# Reading a nanobody interface, mutation by mutation

The target is a hemerythrin-like domain-containing protein from Bacteroidota, and the binder is a nanobody. All structures and binding outcomes here come from computation, not measurement.

Target sequence: MNRTPIRRHPSLVALSKDHHFGLLLCWKIRTGFNRGISPGRMQNYVQYYFSEHLFDHFAWEERMVFTLLDEQDPLIKKALSQHRKLRKLYNQLESKPEKCEVSLGLIEELLENHIRFEERELFNHIQEVCSEAALDKLGNEINNEHISFKDEWNDVFWDKKK

Starting nanobody: QVQLVESGGGLVQAEGSLRLSCLVSGDLFRDNAVGWYRQAPGKQREFVARIYGDSLTFYADSVRGRFTISKDNSKKTLYLQMGSLQPEDTAVYYCRLQAFDSYWGQGTQVTVSS

Predicted starting complex, target first:
Amino acid sequence: MNRTPIRRHPSLVALSKDHHFGLLLCWKIRTGFNRGISPGRMQNYVQYYFSEHLFDHFAWEERMVFTLLDEQDPLIKKALSQHRKLRKLYNQLESKPEKCEVSLGLIEELLENHIRFEERELFNHIQEVCSEAALDKLGNEINNEHISFKDEWNDVFWDKKK
Amino acid sequence: QVQLVESGGGLVQAEGSLRLSCLVSGDLFRDNAVGWYRQAPGKQREFVARIYGDSLTFYADSVRGRFTISKDNSKKTLYLQMGSLQPEDTAVYYCRLQAFDSYWGQGTQVTVSS
């Protein structure tokens, strides 16, 4: 039995809620592919999600969360590498329209792997090794600065249709 | 309640061929992405091929042109036809079904000797 009950420290709960929307994006891309939705419709949503939410989420993590650990920590290096690869794939989505399907497929694979890695490995590690005072300070910064994603997209291509 | 069972692995000489099968129980097979991943010793698990719906396929660059993914919805079976095998293809191959959550098989060993 590999069930690991994970109790997210209150200071990280807002970021974990952000991660749910990221997993939902991955599911929306897969659903679009499964239903034969035009890549352009999916691309438009992915660009909306990245520009309105994901890049801010990454920047916030890099400034406030990843700095809780040594910059040489293998988990921090992996998270930063995945952030860089996702930024590169986003740029490719814009600059190489002929590769739209490939870029979308790579984005959904990498983003899901990244979120699962952060939840299952990185955030668990941070909760275990960082002092309660450091985590409380992080929680105060989140209360002052973090903005929850509000998805206002109208073209709900992932919704079931009659 | 999804179970995935891989078969068809084994030992093969370079330039040889193998066909992997993955039998998927439950109702999720038809409408969700299914694919193959592999993990070589000492390496991270990597994407090999995926099929969305009935016919949209994606391949890792390292296997494009040599491997073919396909599925049979009536048999709830995913296939990977592997040709022109090289020692670098040696790995445990895993079947994956991707609904909102992912479901993984136990893996089947493919060993390519020079």
């Amino acid at each position: 039995m590999n069930r690991t009950p994970i109790r997210r420290h209150p200071s990280l709960v807002a970021l974990s809620k952000d991660h749910h929307f990221g997993l939902l994006l991955c599911w929306k891309i897969r659903t679009g592919f499964n239903r034969g939705i035009s890549p352009g419709r999916m691309q438009n949503y992915v660009q909306y999600y990245f520009s309105e939410h994901l890049f801010d989420h990454f920047a916030w993590e890099e400034r406030m969360v990843f700095t809780l650990l040594d910059e040489q920590d293998p988990l921090i290096k992996k998270a930063l590498s995945q952030h860089r690869k996702l930024r590169k794939l986003y740029n490719q989505l814009e600059s190489k329209p002929e590769k739209c399907e490939v870029s979308l497929g790579l984005i959904e694979e990498l983003l899901e792997n990244h979120i699962r890695f952060e939840e299952r490995e990185l955030f668990n590690h941070i909760q275990e090794v960082c002092s309660e005072a450091a985590l409380d300070k992080l929680g105060n910064e989140i209360n002052n600065e973090h903005i929850s994603f509000k998805d206002e997209w109208n073209d709900v291509f992932w919704d079931k249709k009659k | 309640q999804v179970q995935l069972v891989e078969s068809g692995g084994g030992l093969v000489q370079a330039e040889g061929s193998l066909r992997l099968s993955c039998l998927v129980s439950g109702d999720l097979f038809r409408d969700n992405a299914v694919g193959w991943y592999r993990q070589a010793p000492g390496k991270q698990r990597e994407f090999v091929a995926r099929i969305y719906g009935d016919s949209l396929t994606f391949y890792a660059d390292s296997v494009r042109g040599r491997f073919t993914i396909s599925k049979d919805n009536s048999k709830k079976t995913l296939y990977l036809q592997m040709g022109s095998l090289q020692p670098e293809d040696t790995a445990v191959y895993y079947c994956r079904l991707q609904a909102f959550d992912s479901y993984w098989g136990q893996g089947t060993q493919v060993t390519v000797s020079s």

Residues are numbered sequentially along each chain, without an antibody numbering scheme.

The starting nanobody sits against a largely helical surface. Its Tyr52 lies on target Arg30, Phe33 and Asn34, its Phe58 on Glu101 and Gly105, and its Phe100 on His20, Leu23, Leu24 and Trp27. Its Arg50 and Arg96 form salt bridges to target glutamates.

Each trial mutates the parent sequence, meaning the best nanobody so far, and is compared with it.

## Trial 1

Problem: Is predicted binding preserved, improved or reduced with leucine in place of Phe58?

Solution: Improved. This CDR2 position trades target Glu101 for Val102 and keeps Gly105, so the smaller aliphatic group may fit the helix better. Binder Phe47 and Leu56 gain contacts, while Phe100 leaves target His20. This becomes the parent sequence.

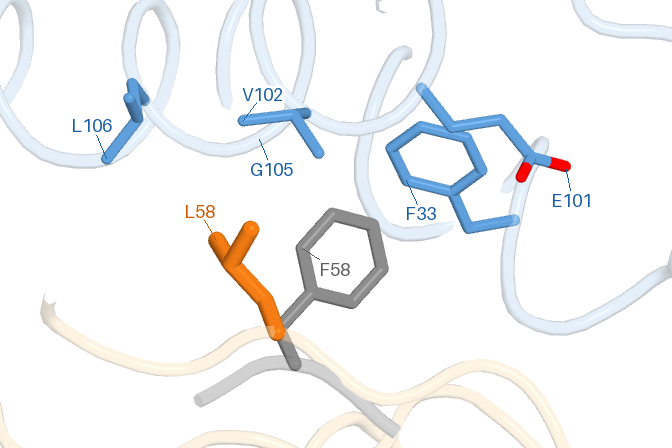
Leucine in place of Phe58 near target Val102 and Gly105, with the old side chain gray, the new one orange and target residues blue. In every panel, a dashed line is a polar contact in that particular model; only those that persist from model to model count as bonds in the text.

## Trial 2

Problem: With glutamine in place of Leu58, does the modelled binder become less sticky?

Solution: Yes, less sticky. Glutamine leaves target Val102 and only grazes Glu101 and Gly105, suggesting that a polar amide suits this patch poorly. Binder Arg50 also loses its salt bridge to target Glu108. Leucine stays.

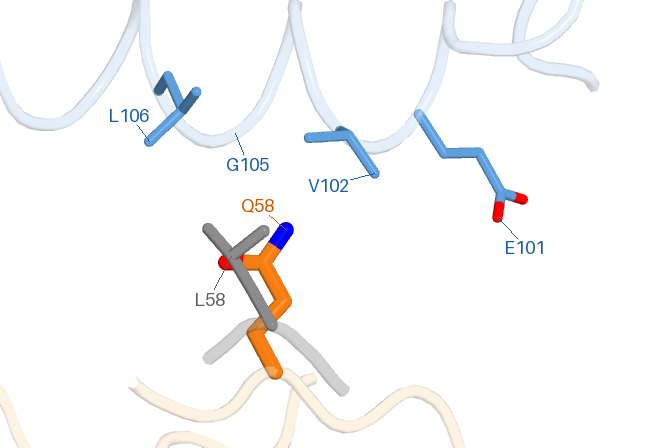
Glutamine in place of Leu58, with target Glu101, Val102 and Gly105.

## Trial 3

Problem: Does the binder lose predicted affinity with histidine in place of Asn32, aspartate in place of Gln98 and threonine in place of Ser102?

Solution: Yes, a great deal, and no reliable pose emerges. In the parent sequence, Gln98 rests on target Arg30, while the other two merely brush the target. Aspartate might be repelled by nearby target glutamates, but no mutation can be singled out. All are discarded.

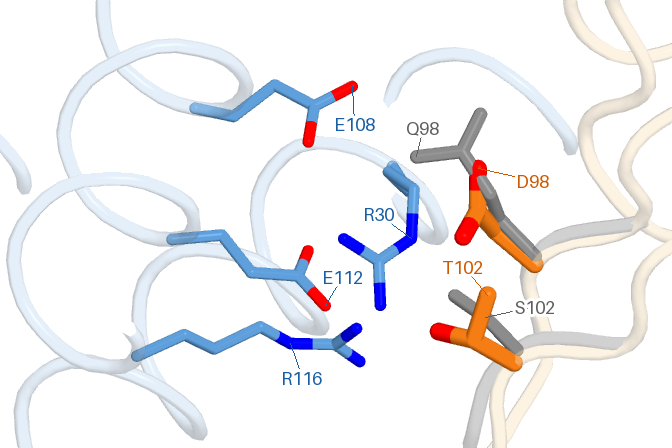
Aspartate in place of Gln98 and threonine in place of Ser102, laid onto the earlier pose near target Arg30 and Glu112.

## Trial 4

Problem: What does lysine in place of Arg50 do to predicted binding?

Solution: It improves greatly. Both side chains bridge from CDR2 to target Glu108 and Glu109. The slimmer lysine may let its neighbours settle closer: binder Tyr52 now packs against target Glu108, and Leu58 reaches Leu106. Binder Arg96 loses its bridge to Glu109. Lysine joins the parent sequence.

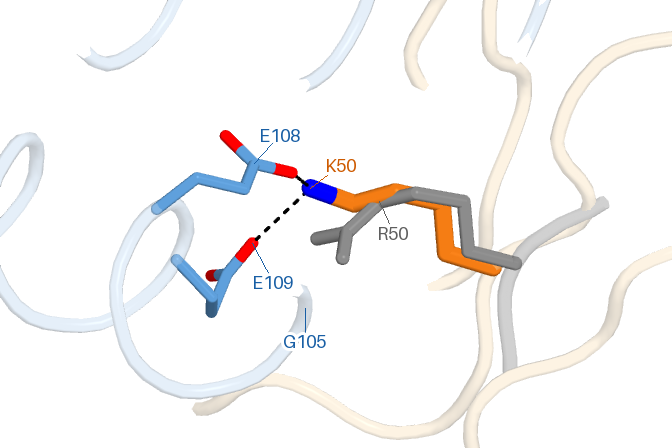
Lysine in place of Arg50, with target Glu108 and Glu109.

## Trial 5

Problem: Is the binder predicted to be less sticky with tryptophan in place of Tyr52?

Solution: Yes, far less. The larger ring keeps target Arg30 and Phe33 and adds Asn34 and Gly105, but loses both packing and a hydrogen bond with Glu108. It may be too bulky for this CDR2 site. Tyrosine stays.

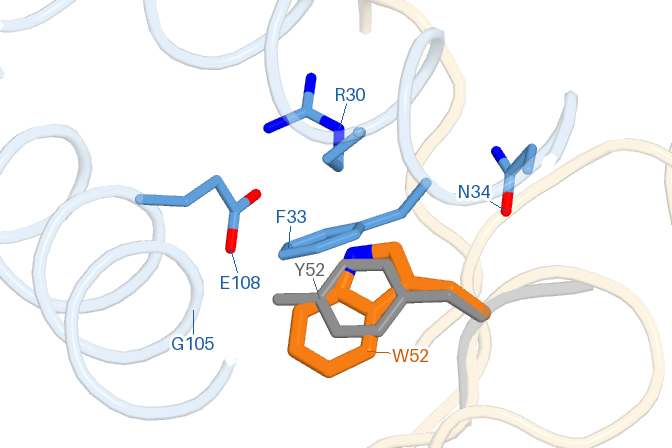
Tryptophan in place of Tyr52, with target Arg30, Phe33 and Glu108.

## Trial 6

Problem: Is predicted affinity lost with asparagine in place of Gly53, histidine in place of Leu58 and tyrosine in place of Arg96?

Solution: Yes, severely, and the model cannot place the binder with confidence. The mutations remove a flexible glycine beside target Asn34, a hydrophobic contact with Val102 and Leu106, and the charge pairing with Glu112. Any could matter, and none is kept.

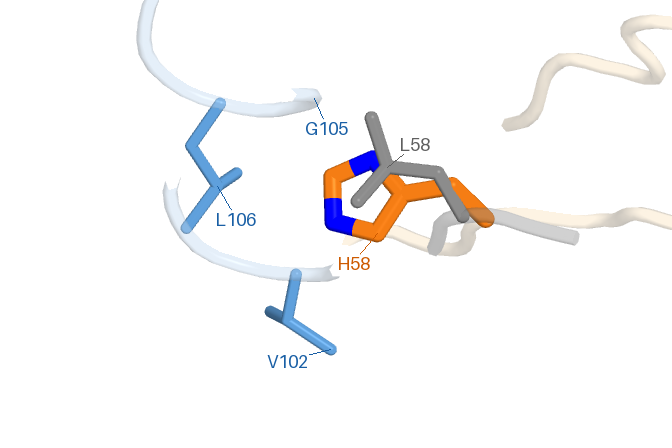
Histidine in place of Leu58, with target Val102, Gly105 and Leu106.

## Trial 7

Problem: How does predicted binding respond to arginine in place of Lys50, phenylalanine in place of Leu58 and arginine in place of Gln98?

Solution: It falls sharply. Binder Arg98 bridges to target Glu108 and Glu112 but crowds the like-charged Arg30. Binder Arg50 misses Glu108, and Phe58 misses Leu106. Since two earlier gains are also undone, Arg98 cannot be judged separately. The parent sequence stands.

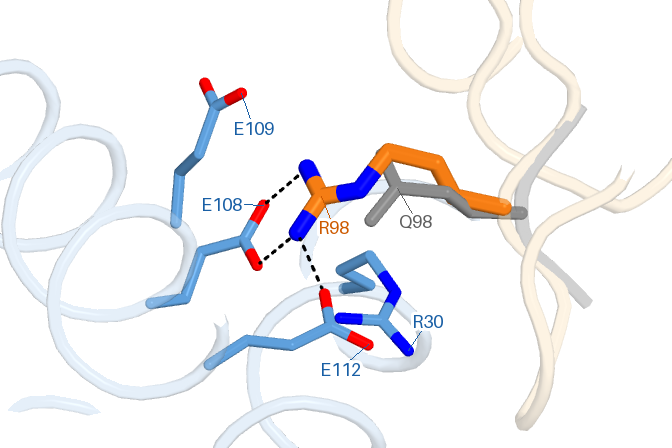
Arginine in place of Gln98, with target Arg30, Glu108 and Glu112.

## Trial 8

Problem: With histidine in place of Tyr52, does the modelled binder become less sticky?

Solution: Yes, less sticky. Histidine still meets target Arg30 and Phe33 but no longer reaches Glu108. Its more polar ring is probably a poorer partner for Phe33. Tyrosine remains.

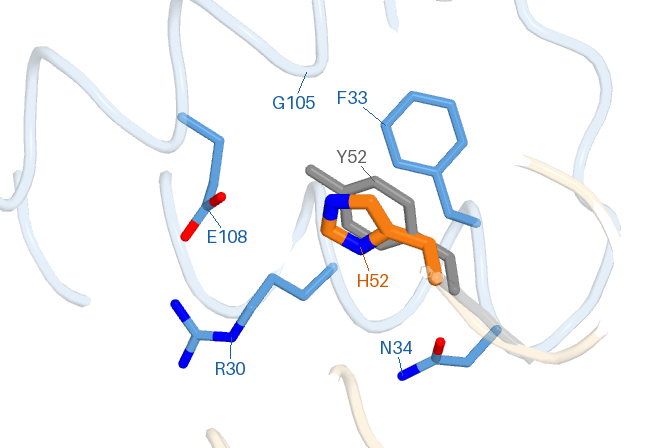
Histidine in place of Tyr52, with target Arg30, Phe33 and Glu108.

## Trial 9

Problem: Does leucine in place of Tyr52 cost predicted affinity?

Solution: No, affinity is about preserved. Leucine retains only target Phe33, giving up Arg30 and Glu108. This suggests that hydrophobic contact with Phe33 matters more than tyrosine's hydrogen bond. Without a gain, the parent sequence stands.

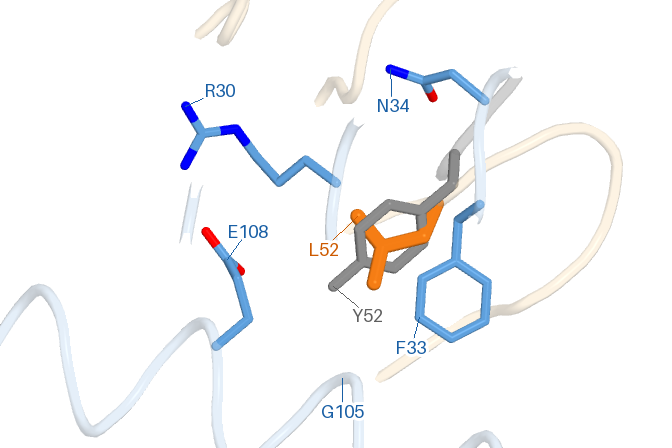
Leucine in place of Tyr52, with target Arg30, Phe33 and Glu108.

## Trial 10

Problem: Is predicted binding preserved, improved or reduced with proline in place of Ala99?

Solution: Preserved. This CDR3 position hydrogen-bonds to target Arg30 through its backbone, as proline still does. Binder Phe100 adds a similar bond, while Tyr52 stops packing against target Glu108. The mutation is not adopted here.

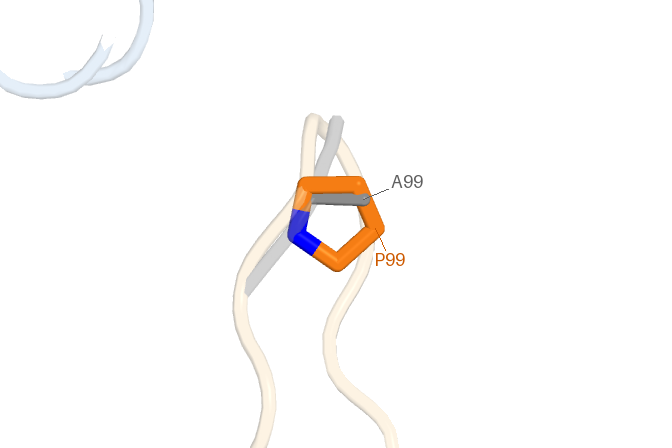
Proline in place of Ala99, with no target residue close enough to draw.

## Trial 11

Problem: Is the binder predicted to be less sticky with threonine in place of Gly53?

Solution: Yes, less sticky. Threonine keeps the backbone bond to target Asn34 and adds packing and hydrogen bonding there, although binder Tyr52 loses its packing on target Glu108. The contacts do not clearly explain the decline; perhaps this loop needs glycine's flexibility. Glycine stays.

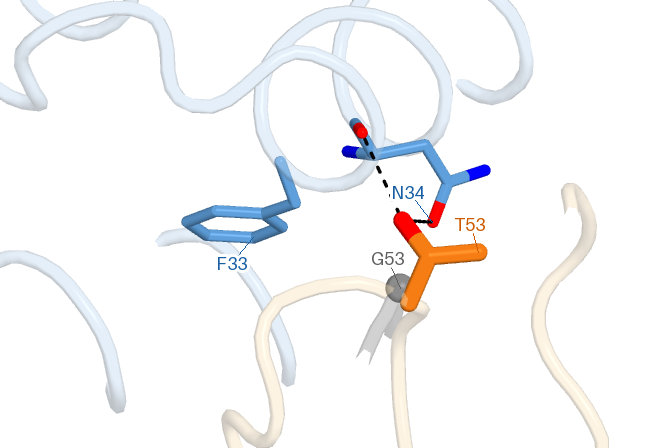
Threonine in place of Gly53, with target Phe33 and Asn34.

## Trial 12

Problem: Does the binder lose predicted affinity with glycine in place of Ser55?

Solution: No, it is roughly unchanged. Neither residue steadily touches the target from this CDR2 position. Binder Ala33 and Asp54 gain contacts with target Asn34 and Gly36, perhaps offsetting losses at binder Tyr52 and Ala99. Serine stays in the parent sequence.

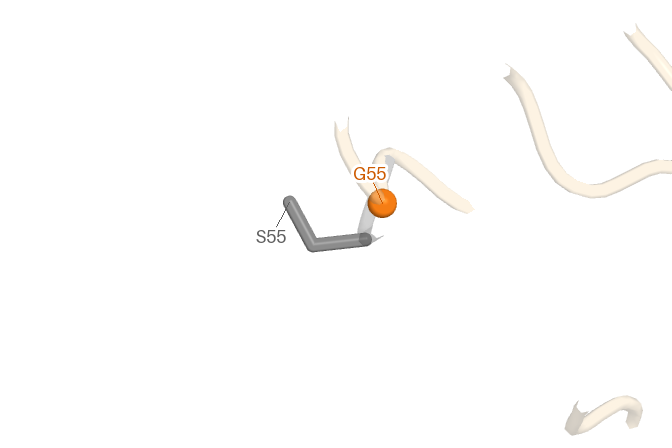
Glycine in place of Ser55, with no target residue close enough to draw.

## Trial 13

Problem: What does lysine in place of Tyr52 do to predicted binding?

Solution: It is greatly reduced, with no dependable pose. Although target Glu108 is nearby, a positive charge probably sits badly beside Arg30 and the nonpolar Phe33, where tyrosine packs. Lysine is rejected.

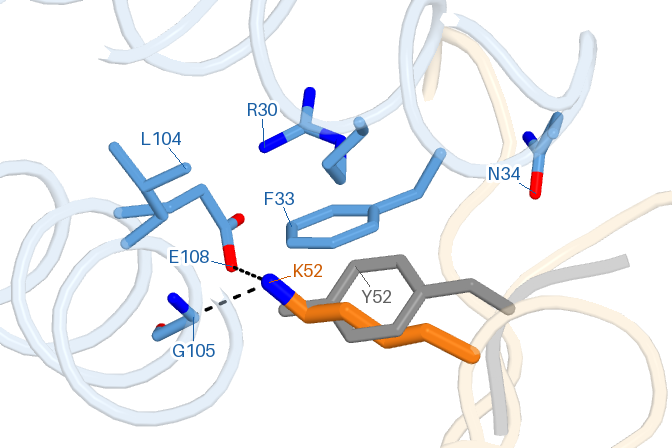
Lysine in place of Tyr52, with target Arg30, Phe33 and Glu108.

## Trial 14

Problem: With asparagine in place of Tyr52, does the modelled binder become less sticky?

Solution: Yes, much less, and its placement is uncertain. Asparagine is close to leucine in size but polar, which again points to a need for hydrophobic cover on target Phe33. Tyrosine remains.

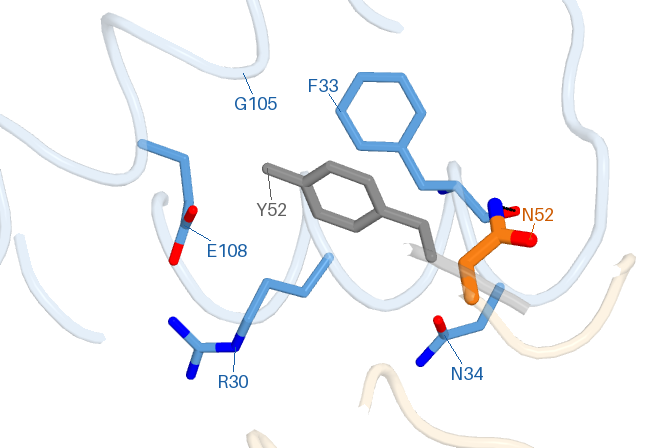
Asparagine in place of Tyr52, with target Arg30, Phe33 and Asn34.

## Trial 15

Problem: Is predicted affinity lost with glutamate in place of the binder's Asp101?

Solution: No, it holds about level. The charge is the same, and neither CDR3 side chain makes lasting contact with the target. The parent sequence is unchanged.

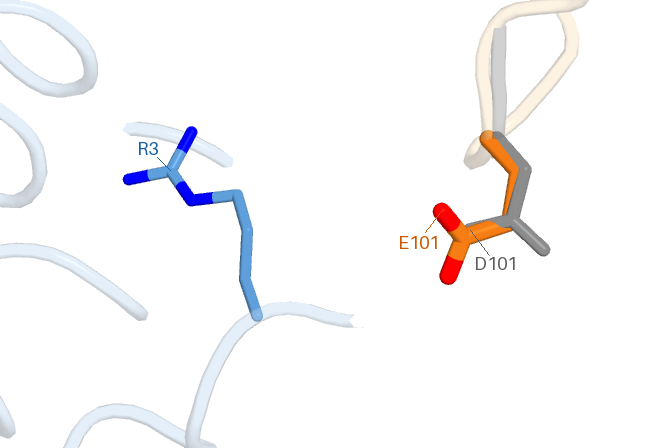
Glutamate in place of binder Asp101, with target Arg3.

## Trial 16

Problem: Is predicted binding preserved, improved or reduced with asparagine in place of Ala99?

Solution: Preserved. As with alanine and proline, the backbone bonds to target Arg30, so the side chain seems to matter little. Asparagine is not carried forward.

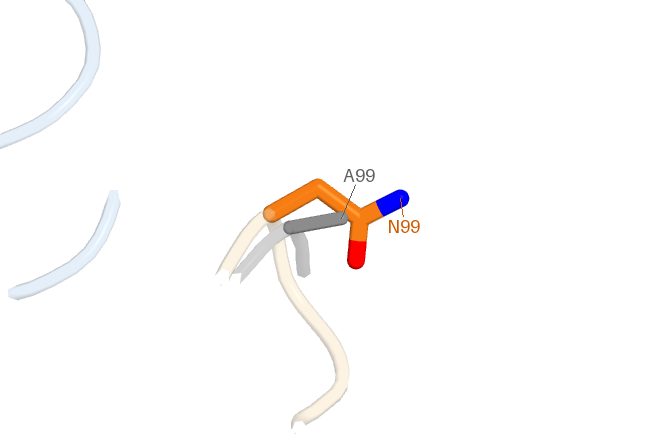
Asparagine in place of Ala99, with no target residue close enough to draw.

## Trial 17

Problem: Is the binder predicted to be less sticky with threonine in place of Asp54, glycine in place of Ser55 and proline in place of Ala99?

Solution: No, it becomes stickier. Where aspartate had no steady contact, threonine hydrogen-bonds to the backbone of target Phe33 and lies against Asn34 and Arg35. Binder Gln98 and Phe100 gain backbone bonds to target Arg30. Glycine and proline were each neutral alone, which points toward threonine, though it may depend on them. All three enter the parent sequence.

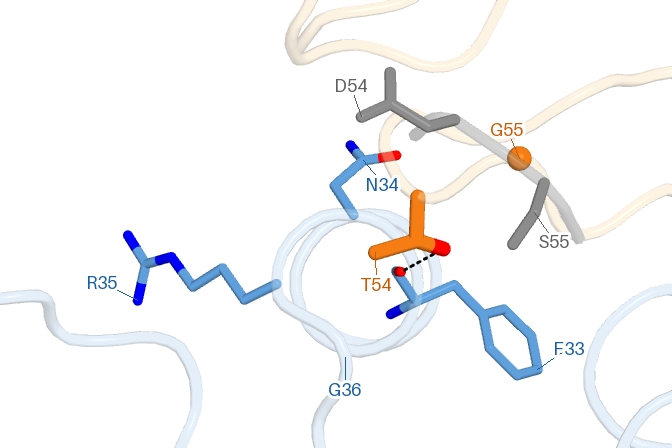
Threonine in place of Asp54 and glycine in place of Ser55, with target Phe33, Asn34 and Arg35.

## Trial 18

Problem: Does predicted affinity fall with phenylalanine in place of Asn32, arginine in place of Gly53 and tyrosine in place of Phe100?

Solution: Yes, it falls. Binder Phe32, like asparagine, only skims target Asn34, and Arg53 adds packing there. Binder Tyr100 keeps target Trp27 but loses Leu24, while Asp31, Thr54 and Gln98 each lose a contact. The cause cannot be isolated, and none is kept.

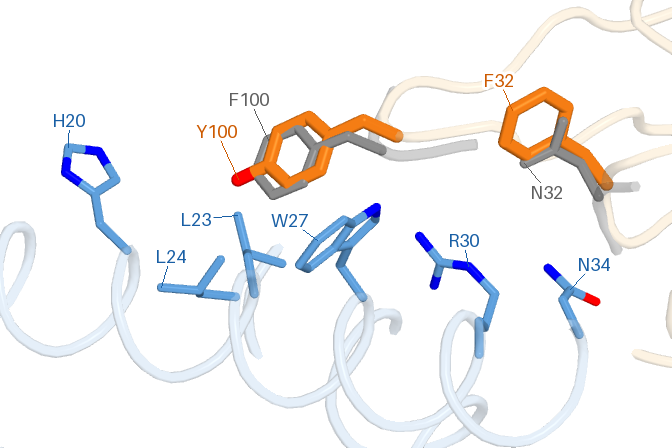
Tyrosine in place of Phe100 and phenylalanine in place of Asn32, with target Leu24, Trp27 and Asn34.

## The final design

The best design comes from trial 17 and carries Lys50, Thr54, Gly55, Leu58 and Pro99. Its interface is modelled with confidence, and its predicted binding is far better than at the start.

Final nanobody: QVQLVESGGGLVQAEGSLRLSCLVSGDLFRDNAVGWYRQAPGKQREFVAKIYGTGLTLYADSVRGRFTISKDNSKKTLYLQMGSLQPEDTAVYYCRLQPFDSYWGQGTQVTVSS

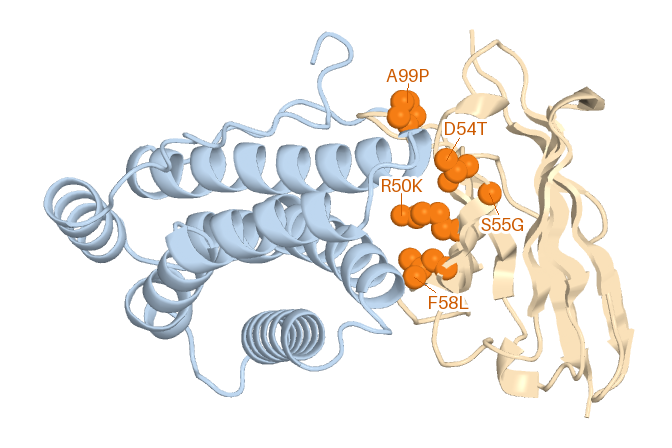
The final complex, with the target pale blue, the binder pale orange and side chains that differ from the start as orange spheres.

## What the target wants

The predictions favor positive charge facing the target's acidic helix, with binder Lys50 pairing with Glu108 and Glu109, and binder Arg96 with Glu112. They favor moderately sized hydrophobic groups alongside: leucine at binder position 58 against Val102, Gly105 and Leu106, and tyrosine or leucine at 52 against Phe33.

Around target Asn34, they favor binder Gly53, followed by Thr54 in combination with Gly55 and Pro99. CDR3 holds target Arg30 largely through its backbone and tolerates several side chains at 99, while binder Phe100 covers target Leu24 and Trp27.

The predictions argue against tryptophan, histidine, lysine or asparagine at binder position 52, glutamine at 58 and threonine at 53, even where the replacement adds contacts.